The antibody Fv covered a surface of a phage protein made up of several strands, their adjoining loops and part of a helix, where acidic side chains lay among aromatic ones. All structures and outcomes described here were predicted by computation, and none was measured in an experiment.

Target sequence: MALTKINVEIFVEMYDCECCGAYDTVSVTDDKGNDWYYDGHFGGTNCPFPIKTYSIRETKKNARKWYRENGFDAKISVSDKRM

Starting design: VH: DVQLQESGPSLVKPSQTLSLTCSVTGDSSRRESWSWIRKFPGNRLEYMGYVNYREETYYNPSLKSRISITRDTSKNQYYLDLNSVTTEDTATYYCANGNLDYWGQGTLVTVSA VL: DIVLTQSPATLSVTPGNSVSLSCRASQSVYSALHWYQQKSHESPRLLIKYATQSFSGIPSRFSGSGSGTDFTLSINSVETEDFGMYFCQQSYENPQTFGGGTKLEIK

Computed backbone of the complex, before any changes:
Amino acid sequence: MALTKINVEIFVEMYDCECCGAYDTVSVTDDKGNDWYYDGHFGGTNCPFPIKTYSIRETKKNARKWYRENGFDAKISVSDKRM
Amino acid sequence: DVQLQESGPSLVKPSQTLSLTCSVTGDSSRRESWSWIRKFPGNRLEYMGYVNYREETYYNPSLKSRISITRDTSKNQYYLDLNSVTTEDTATYYCANGNLDYWGQGTLVTVSA
Amino acid sequence: DIVLTQSPATLSVTPGNSVSLSCRASQSVYSALHWYQQKSHESPRLLIKYATQSFSGIPSRFSGSGSGTDFTLSINSVETEDFGMYFCQQSYENPQTFGGGTKLEIK
Repeated sequence: MALTKINVEIFVEMYDCECCGAYDTVSVTDDKGNDWYYDGHFGGTNCPFPIKTYSIRETKKNARKWYRENGFDAKISVSDKRM
Repeated sequence: DVQLQESGPSLVKPSQTLSLTCSVTGDSSRRESWSWIRKFPGNRLEYMGYVNYREETYYNPSLKSRISITRDTSKNQYYLDLNSVTTEDTATYYCANGNLDYWGQGTLVTVSA
Repeated sequence: DIVLTQSPATLSVTPGNSVSLSCRASQSVYSALHWYQQKSHESPRLLIKYATQSFSGIPSRFSGSGSGTDFTLSINSVETEDFGMYFCQQSYENPQTFGGGTKLEIK
């Protein structure tokens, strides 16, 4: 009935690789010990919900949807170090 | 790709502290949590706990008074200390990432007098 | 703690036949149920995440189904390389817990 609360952190960074150019990375961690990533250089991700580095609002929406489908009411904080 | 390798002694005497290291290579730029899991003889798996990028920890209540998980980010290494071991702590010990996608090869630790 | 009960404990199968392995949770874990294969002297290998999602590089003959308390791992047309132990694991609630395993062996 009531969803379990969970704290989620989304951390966005930009890396400027000398040989590769600049790309975004995203880390998602929660207080259950999950950690997921998105690697803009290779496009790899193990995150179960879509990450949109160009829209933090859309990324938070996707995260809340996924957590809700899995029994959690997510409180999401974002640290965007690109800004 | 991320690779994990457990290391430490294979034999520990009762009442001593079991100390293991997990060395992580590959993509070390991520803010991941790192977990320890053990497998007892007879194929029973037990989740032991994790340490996150903020050095916050979770410990399985079954081990809370005896377990410590720490990290050294500069070396990309993660440590398990289990105090006051008994023969019942004989197991294969694994490190893994926080969501258990990839695991180290495991190291067998035998606790024997 | 959430108890995961796997059945059967041992499953004997002739290669080429299909099998299903059961995992039952003592309370709902929603879809936070995962399946691992472990062969002798190897570390666990993730097969299925979140009940139904095939992990990268896993052969299509492995599939998962279920939600809540009842979960199934299906192996279509078992190959000789598939023999070994299979574990379910829940990540809904700490401590995370594992099932007791199902041994898949050649008939």

Binder residues carry HC (heavy chain) or LC (light chain), and the rest belong to the target. Numbering runs sequentially along each chain, not by an antibody scheme. Each candidate was compared with the parent, the best design up to that point.

The first swap was HC N99Y in CDR-H3, where the asparagine lay against Asn34 and Asp35 and hydrogen-bonded to the Asp35 backbone. Predicted affinity fell, and the starting design remained the parent. No reliable binding pose emerged. Tyrosine was probably too large to take over the amide's close approach to the strand.

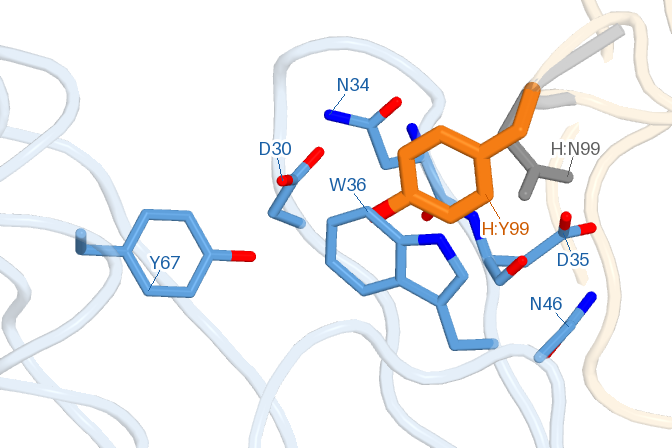
HC N99Y overlaid on the parent's pose near Asn34, Asp35 and Trp36, with the old side chain gray, the new one orange and target residues blue. Only one of the repeated predictions is pictured each time, with dashes for its possible hydrogen bonds; the discussion ignores those that don't recur across predictions.

HC R31P replaced a CDR-H1 arginine that rested on Phe11 and Ser27 and formed a salt bridge with Glu13. The swap was predicted to be damaging and was dropped. The complex could not be modelled with confidence. Proline offers neither charge nor reach, and may also have strained the loop.

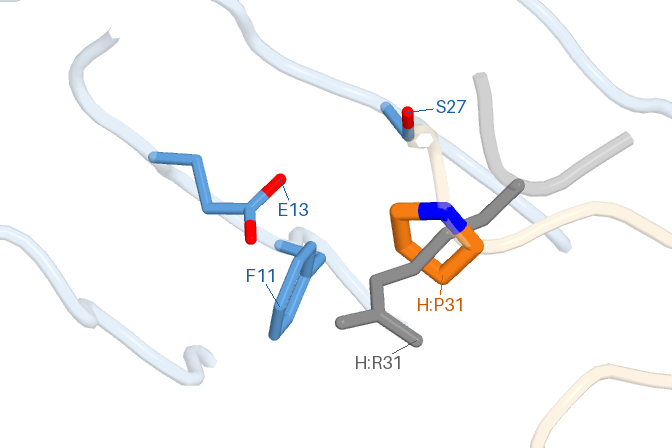
HC R31P beside Phe11, Glu13 and Ser27.

In CDR-H2, HC Y50L exchanged a tyrosine that hydrogen-bonded to the Asp31 backbone and leaned on Lys32 and Gly33. Predicted affinity dropped, so the tyrosine stayed. The candidate's placement was uncertain, but leucine lacks both the hydroxyl and the flat ring that presumably suited this exposed backbone.

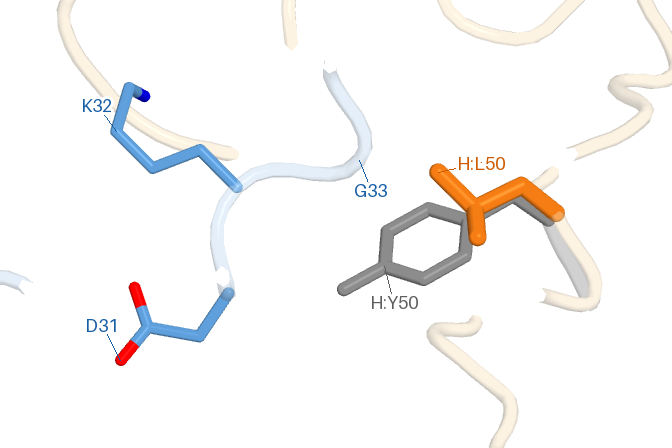
HC Y50L superimposed on the parent's pose at Asp31, Lys32 and Gly33.

LC E93G removed a CDR-L3 glutamate that only grazed Lys32. Predicted affinity rose sharply, and this candidate became the parent. The glycine backbone hydrogen-bonded to Lys32, and LC Asn94 gained a bond to the same residue. LC Tyr92 reached Gly71 and HC Ser33 met Gly33, while HC Asp101 lost its bond to Asn46. Glycine's flexibility probably let the loop settle around the lysine, which seemed more useful than a loosely placed opposite charge.

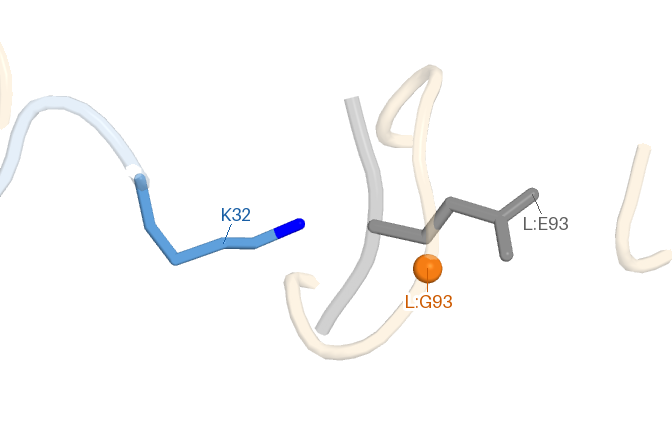
LC E93G next to Lys32.

Next door, LC Y92F took the hydroxyl off a tyrosine whose ring sat against Gly71 and Phe72 and whose backbone bonded to Lys32. The swap was predicted to be tolerated, with no gain to justify a new parent. Phenylalanine kept these contacts, and HC Tyr53 picked up Thr29. The hydroxyl appeared dispensable.

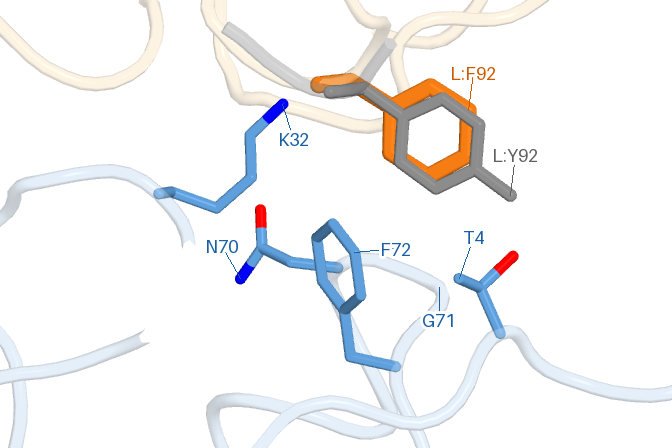
LC Y92F with Lys32, Gly71 and Phe72.

HC G98F put an aromatic ring on a CDR-H3 glycine that had only slight contact with Gly33 and Asp35. Predicted affinity fell steeply, and the parent was kept. No dependable pose was found. The glycine probably lay too near the target strand to leave room for a ring.

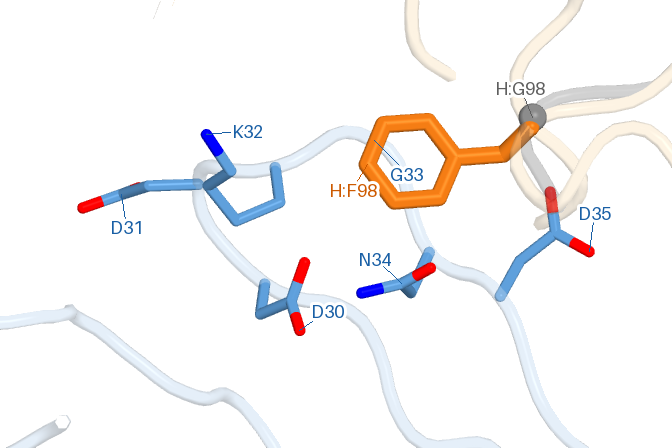
HC G98F laid onto the parent's pose near Gly33, Asn34 and Asp35.

HC G98L tried an aliphatic side chain on the same glycine beside Gly33 and Asp35. This was predicted to be severely damaging and was also discarded. Again the pose was unresolved. The two results suggested that the position lacked space for bulk, or needed a backbone shape that glycine adopts easily.

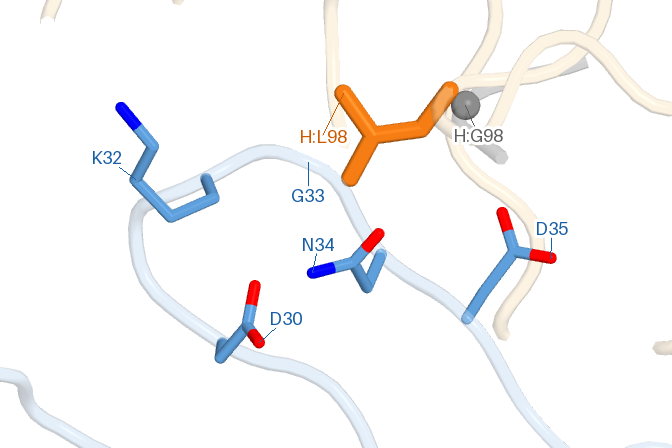
HC G98L overlaid on the parent's pose alongside Gly33 and Asp35.

HC S33H enlarged a CDR-H1 serine that touched Gly33 and bonded to Asp35 through its own backbone. Predicted affinity held level, and the serine was retained. Histidine kept those contacts and added hydrogen bonds to Thr29, Asp35 and the Asp30 backbone. However, Lys32 lost its contact with HC Tyr50 and its bonds to the LC Ser91 and LC Gly93 backbones, so gains and losses may have cancelled.

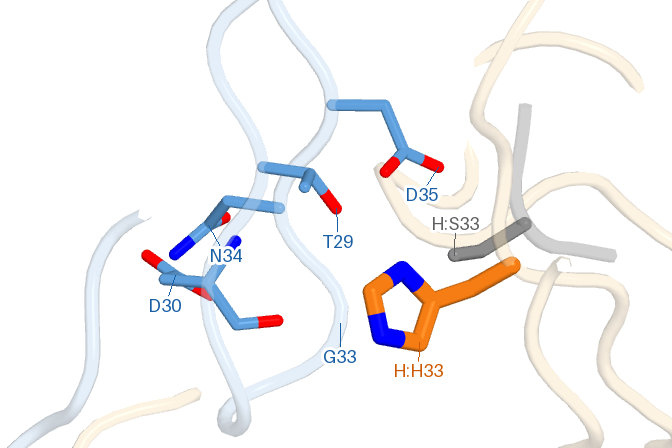
HC S33H among Thr29, Asp30, Gly33 and Asp35.

HC E32A shortened the neighbouring glutamate, which pressed against Asp35. The swap was predicted to be advantageous and was carried forward. Alanine hardly reached Asp35 and made no new contacts. The likely benefit was relief of repulsion between two carboxylates.

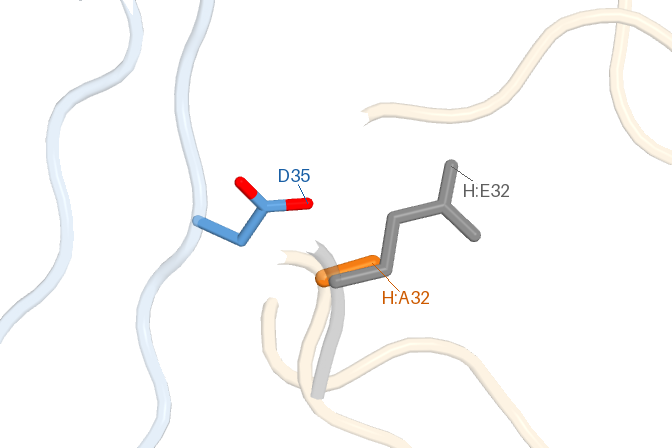
HC E32A beside Asp35.

In HC R54K, the outgoing CDR-H2 arginine formed a salt bridge with Glu9. Predicted affinity was essentially unchanged, as was the parent. Lysine preserved the bridge, although HC Tyr53 slipped off Phe11. Either positive side chain seemed able to serve Glu9.

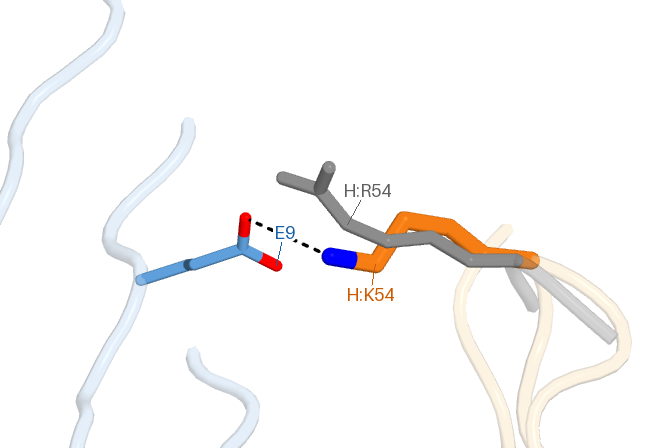
HC R54K facing Glu9.

LC Y92N put a small amide in place of the ring that lay on Gly71 and Phe72. The prediction was that this was damaging, and it was not kept. Asparagine retained the backbone bond to Lys32 and added a bond to the Asn70 backbone, but gave up the ring's packing. LC Gly93 also let go of Lys32, and gains by HC Arg31, HC Gly98 and HC Asn99 did not compensate. Since phenylalanine had been tolerated, the aromatic ring was probably what mattered.

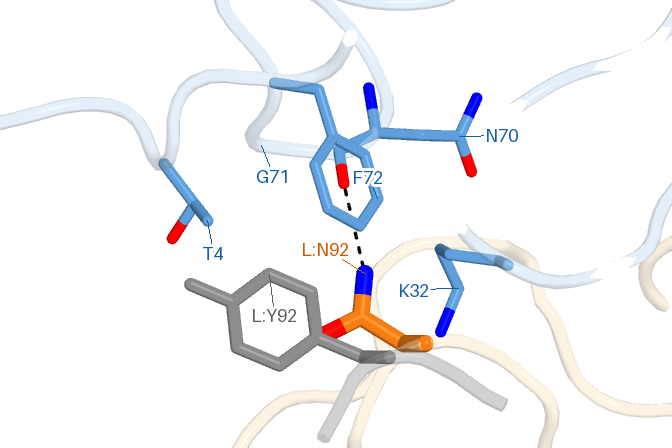
LC Y92N near Lys32, Asn70, Gly71 and Phe72.

LC K49T altered a framework lysine that just brushed Asn46. Predicted affinity declined, so the lysine remained. Threonine made no lasting contact with the target. So faint a loss hardly explained the result, though the charge may have helped near an acidic target, or the lysine may have supported nearby loops.

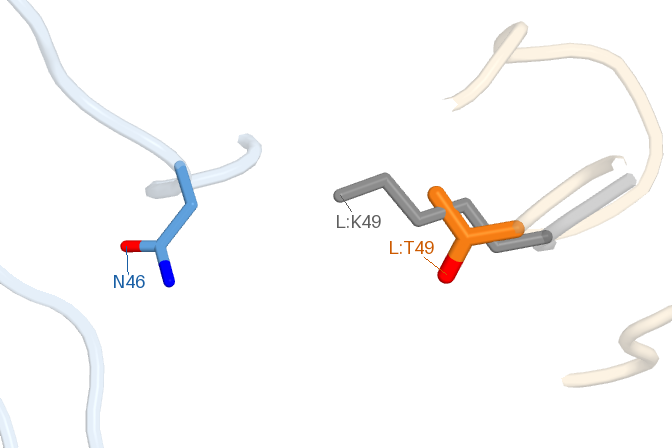
LC K49T and Asn46.

HC N99H returned to the asparagine that nestled against Asp35 and bonded to its backbone. A large fall in affinity was predicted, and the parent stood. Like tyrosine, histidine gave no trustworthy pose. Although it can form hydrogen bonds, its ring probably could not fit where the compact amide did.

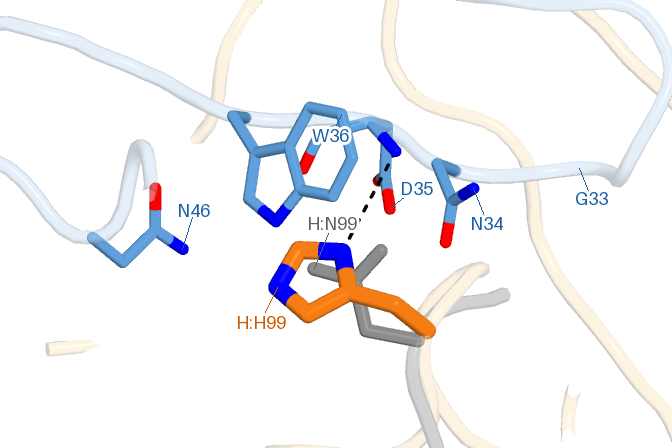
HC N99H near Asn34, Asp35 and Trp36.

LC A32L lengthened a CDR-L1 alanine that scarcely reached Asn70 on the helix. Predicted affinity rose, making this the new parent. Leucine settled against Trp66 and Asn70. The LC Ser31 backbone bonded to Asn70, and LC Tyr50 gained a hydrogen bond to Trp36 and contact with Pro48, while LC Ser91 lost its bond to Lys32. The larger nonpolar side chain probably filled a gap beside the tryptophan.

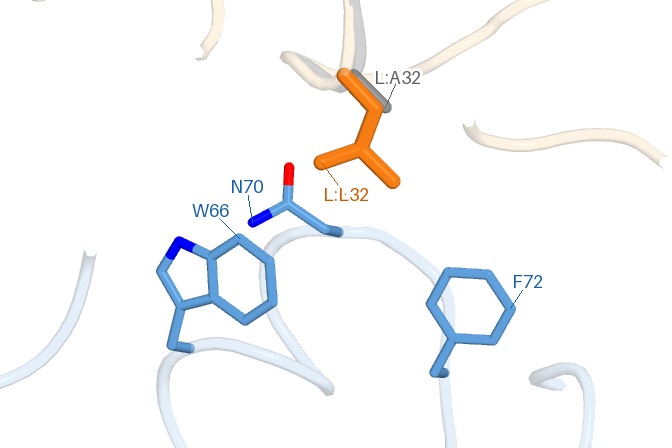
LC A32L with Trp66, Asn70 and Phe72.

LC Y92F was tried again on this parent, where the tyrosine now hydrogen-bonded to Thr4 besides contacting Lys32 and Phe72. The swap was predicted to be tolerated but no better, and the tyrosine stayed. Phenylalanine lost the Thr4 bond, kept the other contacts and touched Gly71, again suggesting that the hydroxyl added little.

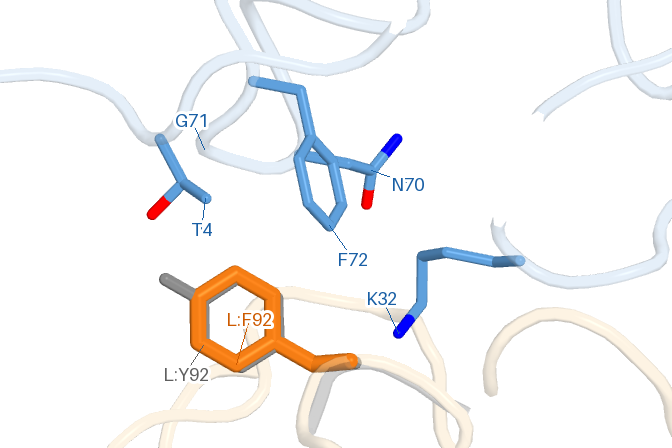
LC Y92F among Thr4, Lys32, Gly71 and Phe72.

The best design combined LC E93G, HC E32A and LC A32L. Its predicted affinity was far above that of the starting design, and its interface was modelled with confidence.

Final design: VH: DVQLQESGPSLVKPSQTLSLTCSVTGDSSRRASWSWIRKFPGNRLEYMGYVNYREETYYNPSLKSRISITRDTSKNQYYLDLNSVTTEDTATYYCANGNLDYWGQGTLVTVSA VL: DIVLTQSPATLSVTPGNSVSLSCRASQSVYSLLHWYQQKSHESPRLLIKYATQSFSGIPSRFSGSGSGTDFTLSINSVETEDFGMYFCQQSYGNPQTFGGGTKLEIK

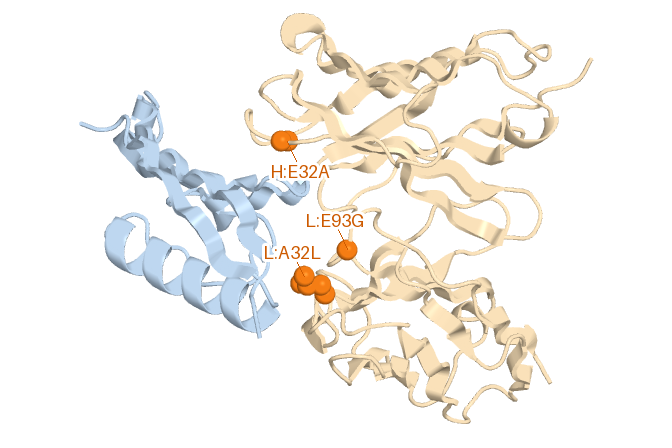
The whole final complex, with the target pale blue, the binder pale orange and side chains that differ from the start as orange spheres.

On the heavy chain, the predictions favored positive charge facing the acidic strand residues: HC Arg31 at Glu13, joined in the final model by HC Arg30, and arginine or lysine at HC 54 for Glu9. The stretch from Asp31 to Asp35 called for close backbone recognition, with tyrosine at HC 50, glycine at HC 98 and asparagine at HC 99. Next to Asp35, a small neutral residue at HC 32 was preferred.

On the light chain, they favored glycine at LC 93 in a loop that hydrogen-bonded to Lys32, an aromatic ring at LC 92 against Phe72, leucine at LC 32 against Trp66, and lysine at LC 49. The things to avoid were bulk at HC 98, rings at HC 99, proline at HC 31, an acid beside Asp35, and loss of the ring at HC 50 or LC 92. Extra hydrogen bonds brought no predicted benefit when they came at the cost of existing packing.